# Shaping a nanobody against a DUF1844 protein

A lone histidine stands among the alanines, glutamines and glutamates of a mostly helical site on the target, a DUF1844 domain-containing protein from the Bacteroidota/Chlorobiota group. The binder is a 112-residue nanobody. All structures and binding effects here are computed, and only experiments could confirm them.

Target sequence: MSSQSTLNYGNDSPTIPETTMTDSEKHQILFAQLIASLHAGALQQMGKVKNPQTDAVERNLEQAEFTIDMIDMLAEKTKGNITPEEEKLLSTMVRELKLNYVDEKSKDQKPQ

Starting nanobody: EVQLVESGGGLVQAGGSLRLSCVASGIDRFGFLAAWYRQPPGNERDWVATIVEDFELYADSVKGRFTVSRDNAKNTLYLQMNSLEPEDTATYYCWDFYRQIWGQGTLVTVSS

Numbering is sequential along each chain, and residues belong to the nanobody unless marked as the target's. Each variant is made from the best design so far, called the reference, and compared with it.

## F55R/Y98R

Does F55R/Y98R make a stronger binder, a weaker one, or no difference?

A much weaker one, by prediction, so the starting design remains the reference. F55 in CDR2 rests on target E85 and L89, while Y98 in CDR3 has no consistent partner. The variant cannot be placed reliably on the target. Arginine may be a poor neighbour for that leucine, but neither mutation can be blamed separately.

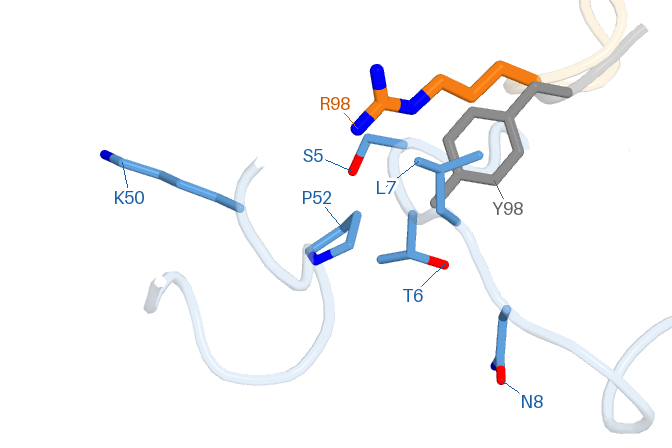
Y98R, overlaid on the earlier pose near target L7, K50 and P52, with the old side chain gray, the new one orange and target residues blue. Each close-up shows one of several predicted models, with close polar atoms joined by dashes; the text counts only contacts that most of the models share.

## F32Y/Q100N

Is F32Y/Q100N bad news for binding?

No, the prediction is neutral, and the reference stays. In CDR1, Y32 keeps the phenylalanine's contacts with target A36, H39 and M93 and adds target A40. In CDR3, the shorter N100 loses a hydrogen bond to target T15. The pose shifts and F55 reaches target K88, so gains and losses may cancel.

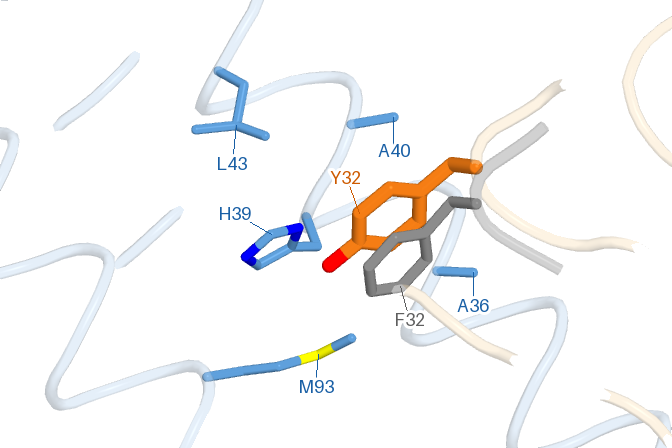
F32Y beside target A36, H39, A40 and M93.

## T50I/F97H

How does T50I/F97H look for binding?

Unremarkable: predicted binding holds level, and neither mutation is kept. Position 50 in CDR2 touches target I29 either way. In CDR3, F97 lies against target P14 and Q33, whereas the more polar H97 meets target Q33 and A36 and hydrogen-bonds to target S37. In the shifted pose, Y98 also hydrogen-bonds to target Q44 and the backbone of target K50, without net benefit.

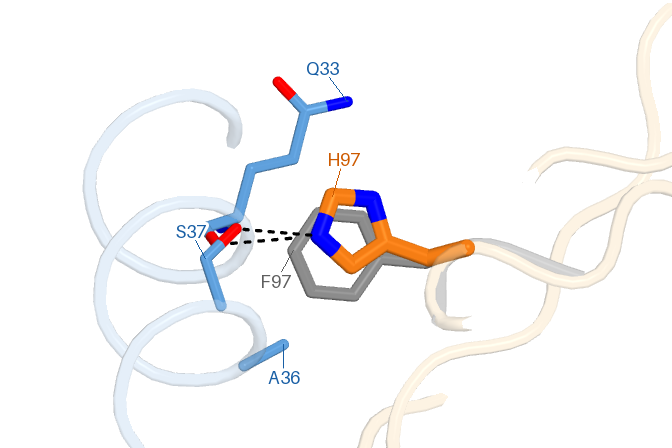
F97H near target Q33, A36 and S37, with the old binder overlaid on the new pose.

## R99P

After R99P, how well does the nanobody bind?

About as well as before, the prediction says, so the reference stands. R99 in CDR3 has no lasting contact, and proline only grazes target P52. The pose shifts and Y98 hydrogen-bonds to target Q44. The loop seems to tolerate both the lost charge and a stiffer backbone here.

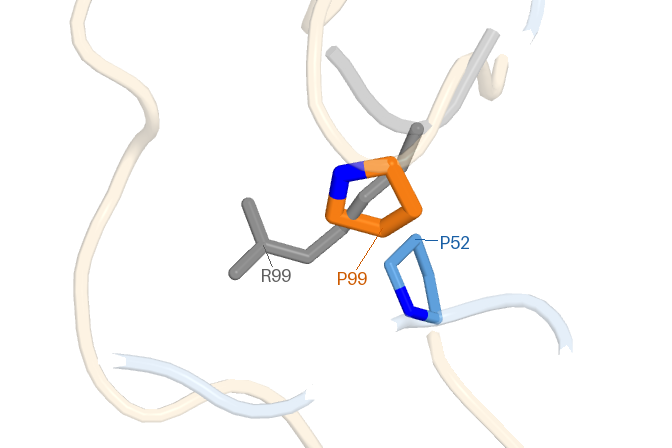
R99P near target P52, with the old binder overlaid on the new pose.

## F97E

Would the F97E variant bind better or worse than the reference?

Better, as modelled, and it becomes the reference. E97 gives up the ring's contact with target P14, stays against target Q33 and accepts a hydrogen bond from target S37. As the pose shifts, W95 meets target Q33, and Y98 hydrogen-bonds to target Q44 and the backbone of target K50. Glutamate plausibly suits these polar neighbours. Yet T50I/F97H makes similar bonds without improving, so those bonds do not fully explain the gain.

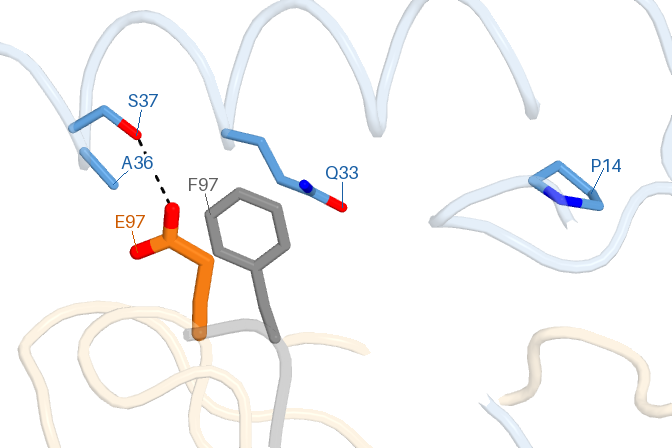
F97E among target P14, Q33, A36 and S37.

## E53S/L57F

Where does E53S/L57F belong: stronger, weaker or unchanged?

Predicted binding is weaker, and this CDR2 pair is dropped. S53 removes a negative charge near target E96 but finds no steady partner. Position 57 trades target Q28 for target E85. In the shifted pose, F55 moves from target E85 to target T92, W95 leaves target Q33, and Y98 loses its bond to target K50. These losses may outweigh any relief from repulsion.

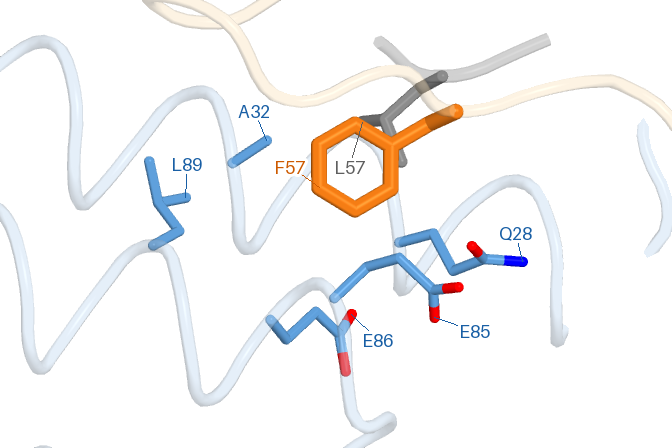
L57F with target Q28, A32, E85, E86 and L89.

## F32G/F55I

Frankly, does F32G/F55I hurt binding?

No, computed binding is about the same, and the reference is retained. Glycine gives up F32's packing against target A36, H39 and M93, while I55 keeps target E85 and L89 and adds target K88. The pose shifts: L57 swaps target Q28 for target E85, D46 hydrogen-bonds to target T19, and E97 loses its bond to target S37. The new contacts may compensate, or the ring at 32 may matter little.

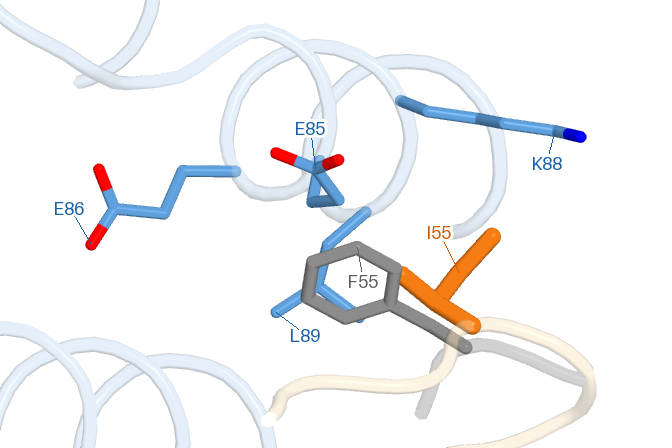
F55I beside target E85, E86, K88 and L89.

## V52L/Y98P

What is the outlook for V52L/Y98P?

Very poor: predicted binding falls sharply, and the pair is discarded. In the reference, V52 in CDR2 touches target L89, and Y98 lies against target A40, V49 and P52 while making its two hydrogen bonds. No dependable pose emerges for the variant. Proline cannot reproduce tyrosine's reach or bonding, and leucine adds bulk, so either could contribute.

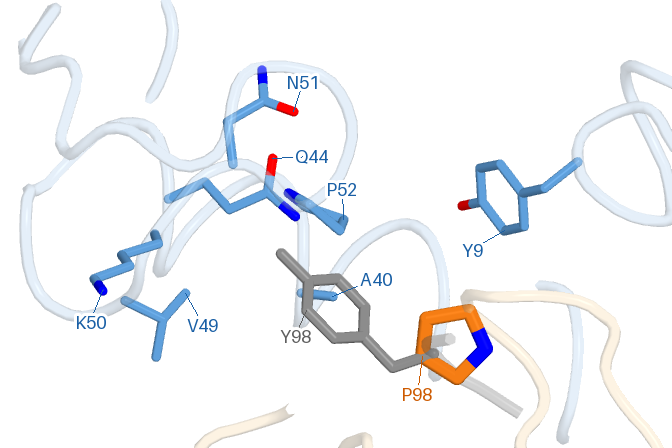
Y98P near target A40, Q44, V49, K50 and P52.

## V52S/Q100Y

With V52S/Q100Y in place, how well does the nanobody bind?

Far less well, according to the prediction, so the reference stays. V52 sits against target L89, and Q100 only brushes target Y9 and T15. The variant's placement is too uncertain to assign contacts. Serine may sacrifice a useful hydrophobic fit, though the bulky tyrosine could also interfere.

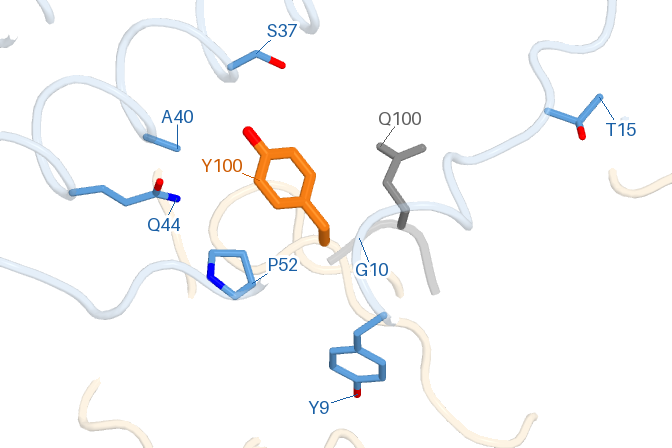
Q100Y with target Y9, T15, S37 and Q44.

## L57I/Q100N

Would L57I/Q100N bind better or worse than the reference?

Neither: expected binding is similar, and the pair is left behind. I57 touches target Q28 just as its isomer leucine does. N100 loses only glancing contacts with target Y9 and T15, which probably contribute little.

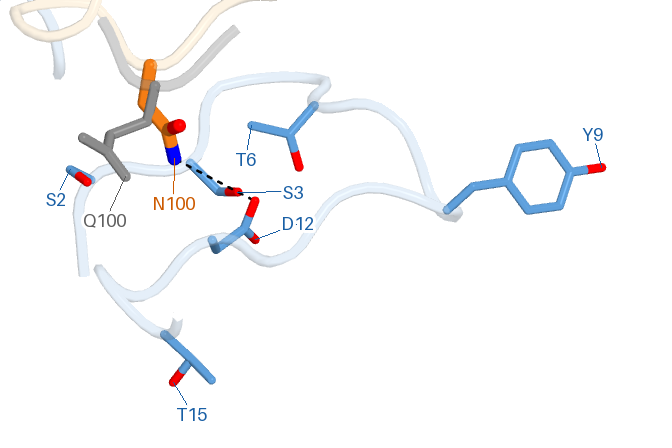
Q100N near target Y9, D12 and T15.

## F55I/L57F

Is F55I/L57F a stronger binder, a weaker binder, or no change?

A stronger binder in the prediction, and the new reference. Position 55 goes from target E85 and L89 to target K88, L89 and T92. Position 57 leaves target Q28 and spreads its new ring across target A32, E85, E86 and L89. The pose shifts, and E97 loses its bond to target S37.

Neither mutation brings a gain in its earlier pairing, so the two may cooperate. The smaller isoleucine perhaps leaves room for the ring to cover the target's leucine and the carbon stems of its glutamates.

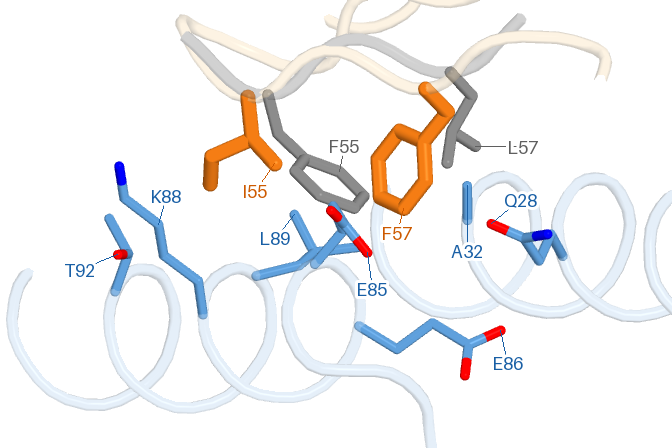
F55I/L57F among target A32, E85, E86, K88, L89 and T92.

## V52L/Y98R

Does V52L/Y98R spell trouble for binding?

Yes, modelled binding suffers badly, and the reference holds. L52 keeps target L89 and adds target A32 and A36, while R98 loses tyrosine's contact with target P52. The pose shifts, bringing framework E44 to target T20 and taking L33 off target A36. Leucine may crowd L33 aside, but its effect cannot be separated from arginine's.

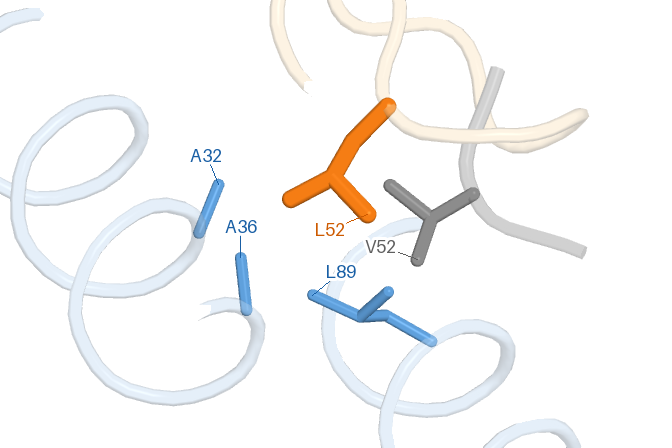
V52L beside target A32, A36 and L89.

## E53T

How does binding look with E53T?

Much the same, by prediction, so E53 stays. Threonine preserves the contact with target M93 and removes the negative charge near target E96. Relieving that repulsion is apparently not enough by itself.

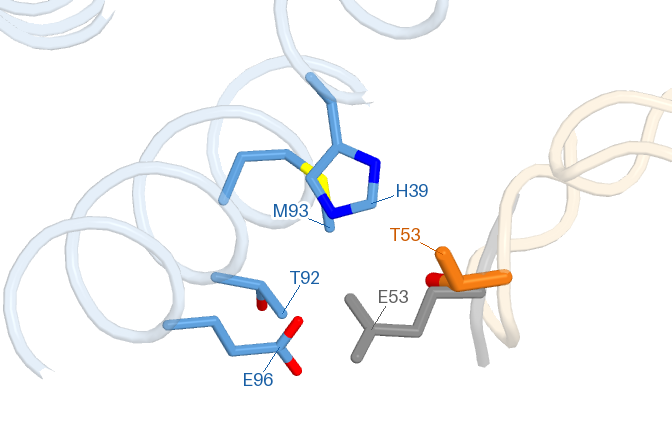
E53T near target H39, T92, M93 and E96.

## E53F

After E53F, how well does the nanobody hold on?

Less well, in the prediction, and the mutation is dropped. F53 keeps target M93 and adds target H39 and T92, while I55 gains target E85. The added contacts do not explain the decline, though a large ring may fit awkwardly here.

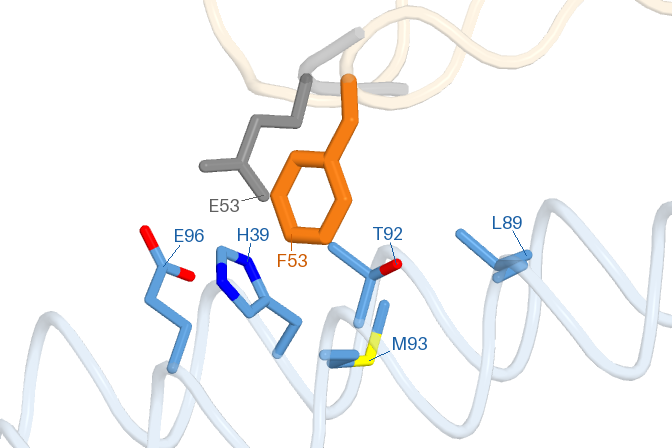
F53 from E53F among target H39, T92, M93 and E96.

## F32N

Would F32N bind better or worse than the reference?

Neither, as computed, and it is not kept. Asparagine exchanges packing against target A36, H39 and M93 for a hydrogen bond to that histidine. Elsewhere, I55 meets target E85 and D60 settles against target E25. An aromatic ring at 32 again seems optional.

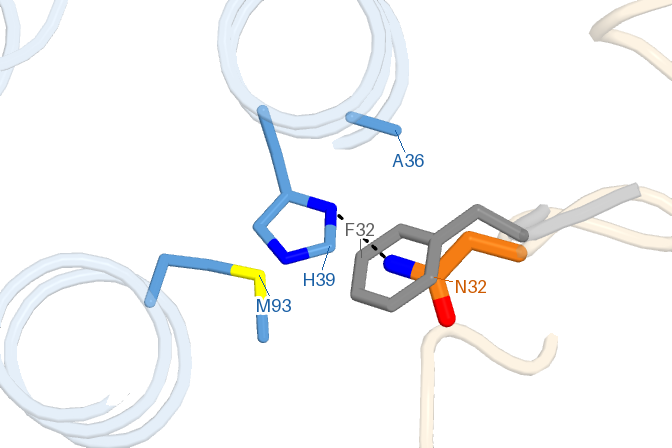
F32N beside target A36, H39 and M93.

## L33A/F57R

Which describes L33A/F57R: stronger, weaker or unchanged?

Far weaker, by prediction, so the reference stands. L33 in CDR1 covers target A32, Q33 and A36, and F57 covers target A32, E85, E86 and L89. Neither replacement holds a steady contact, and the nanobody adopts a different pose. Shortening one hydrophobic side chain and charging the other probably strips out central packing, although their shares are unknown.

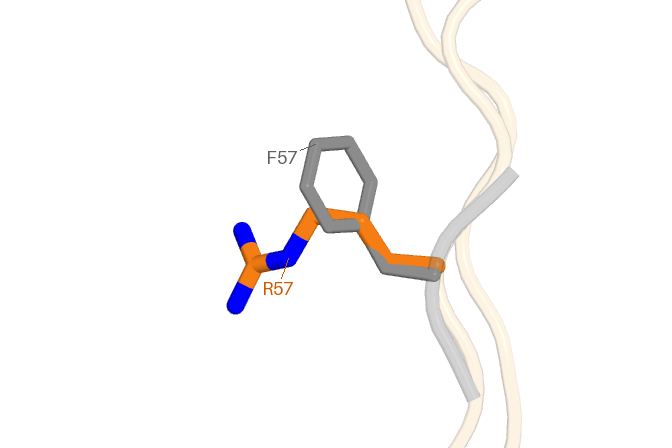
F57R, with the old binder overlaid on the new pose and no target residue close enough to draw.

## F32I/E53S

Is F32I/E53S bad news for binding?

No, good news: predicted binding rises, and this variant becomes the reference. I32 keeps the ring's contacts with target A36, H39 and M93. Where E53 presses on target M93 and puts its charge near target E96, S53 just skims both. I55 also gains target E85. Compact packing and reduced repulsion may work together, but neither mutation is tested alone, and E53T suggests that charge removal is not the whole story.

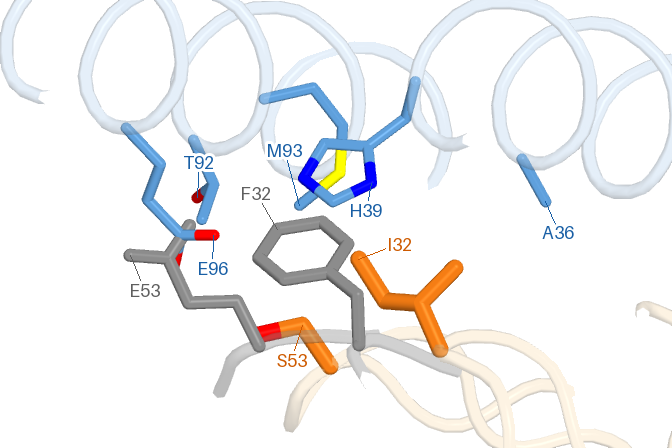
F32I/E53S with target A36, H39, T92, M93 and E96.

## Y98E

How does Y98E look for binding?

Unremarkable, with predicted binding about level, so Y98 stays. Tyrosine rests on target A40 and P52 and hydrogen-bonds to target Q44 and the backbone of target K50. Glutamate retains none of this in the shifted pose. The contacts do not explain the tolerance, which cautions against blaming earlier declines simply on losing tyrosine.

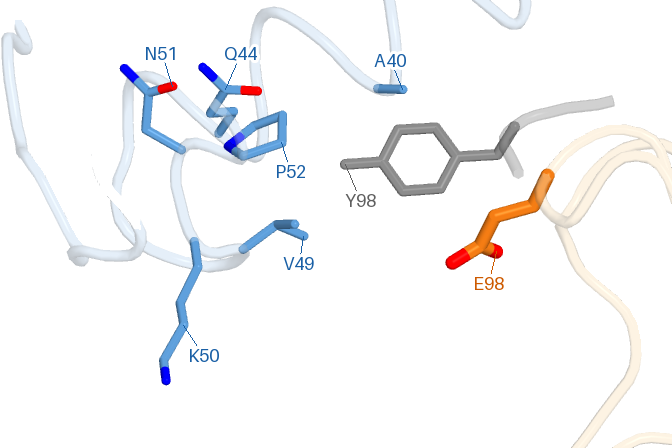
Y98E near target A40, Q44, K50 and P52.

## What does this target want from a binder?

The best design overall carries F32I/E53S/F55I/L57F/F97E. It is predicted to bind far better than the start, with moderate confidence in the modelled interface.

Final nanobody: EVQLVESGGGLVQAGGSLRLSCVASGIDRFGILAAWYRQPPGNERDWVATIVSDIEFYADSVKGRFTVSRDNAKNTLYLQMNSLEPEDTATYYCWDEYRQIWGQGTLVTVSS

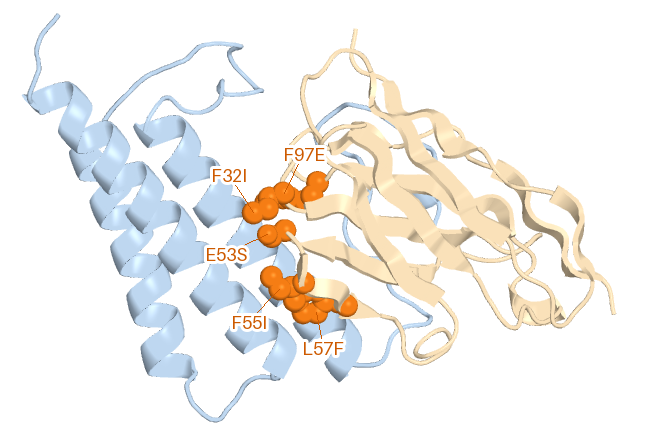
The whole final complex, with the target pale blue, the binder pale orange and side chains that differ from the start as orange spheres.

The predictions favor hydrophobic cover for the target's helices. V52, I55 and F57 surround target L89, with isoleucine and phenylalanine succeeding as a pair. L33 and I32 cover the stretch from target A32 to H39, although position 32 accepts varied chemistry. In the framework, never mutated here, W47 lies on target M21, E25 and I29, while D46 and D60 hydrogen-bond to target T20 and E25, respectively.

At the polar positions, the predictions favor glutamate at 97 against target Q33 and, alongside I32, a small neutral serine at 53. Y98 makes hydrogen bonds but appears replaceable by glutamate.

They disfavor phenylalanine at 53. The steepest predicted losses come with replacing V52, trimming L33 to alanine, putting arginine at 55, 57 or 98, or introducing P98 or Y100. All of those occur in paired mutations, so the warning applies most firmly to the combinations.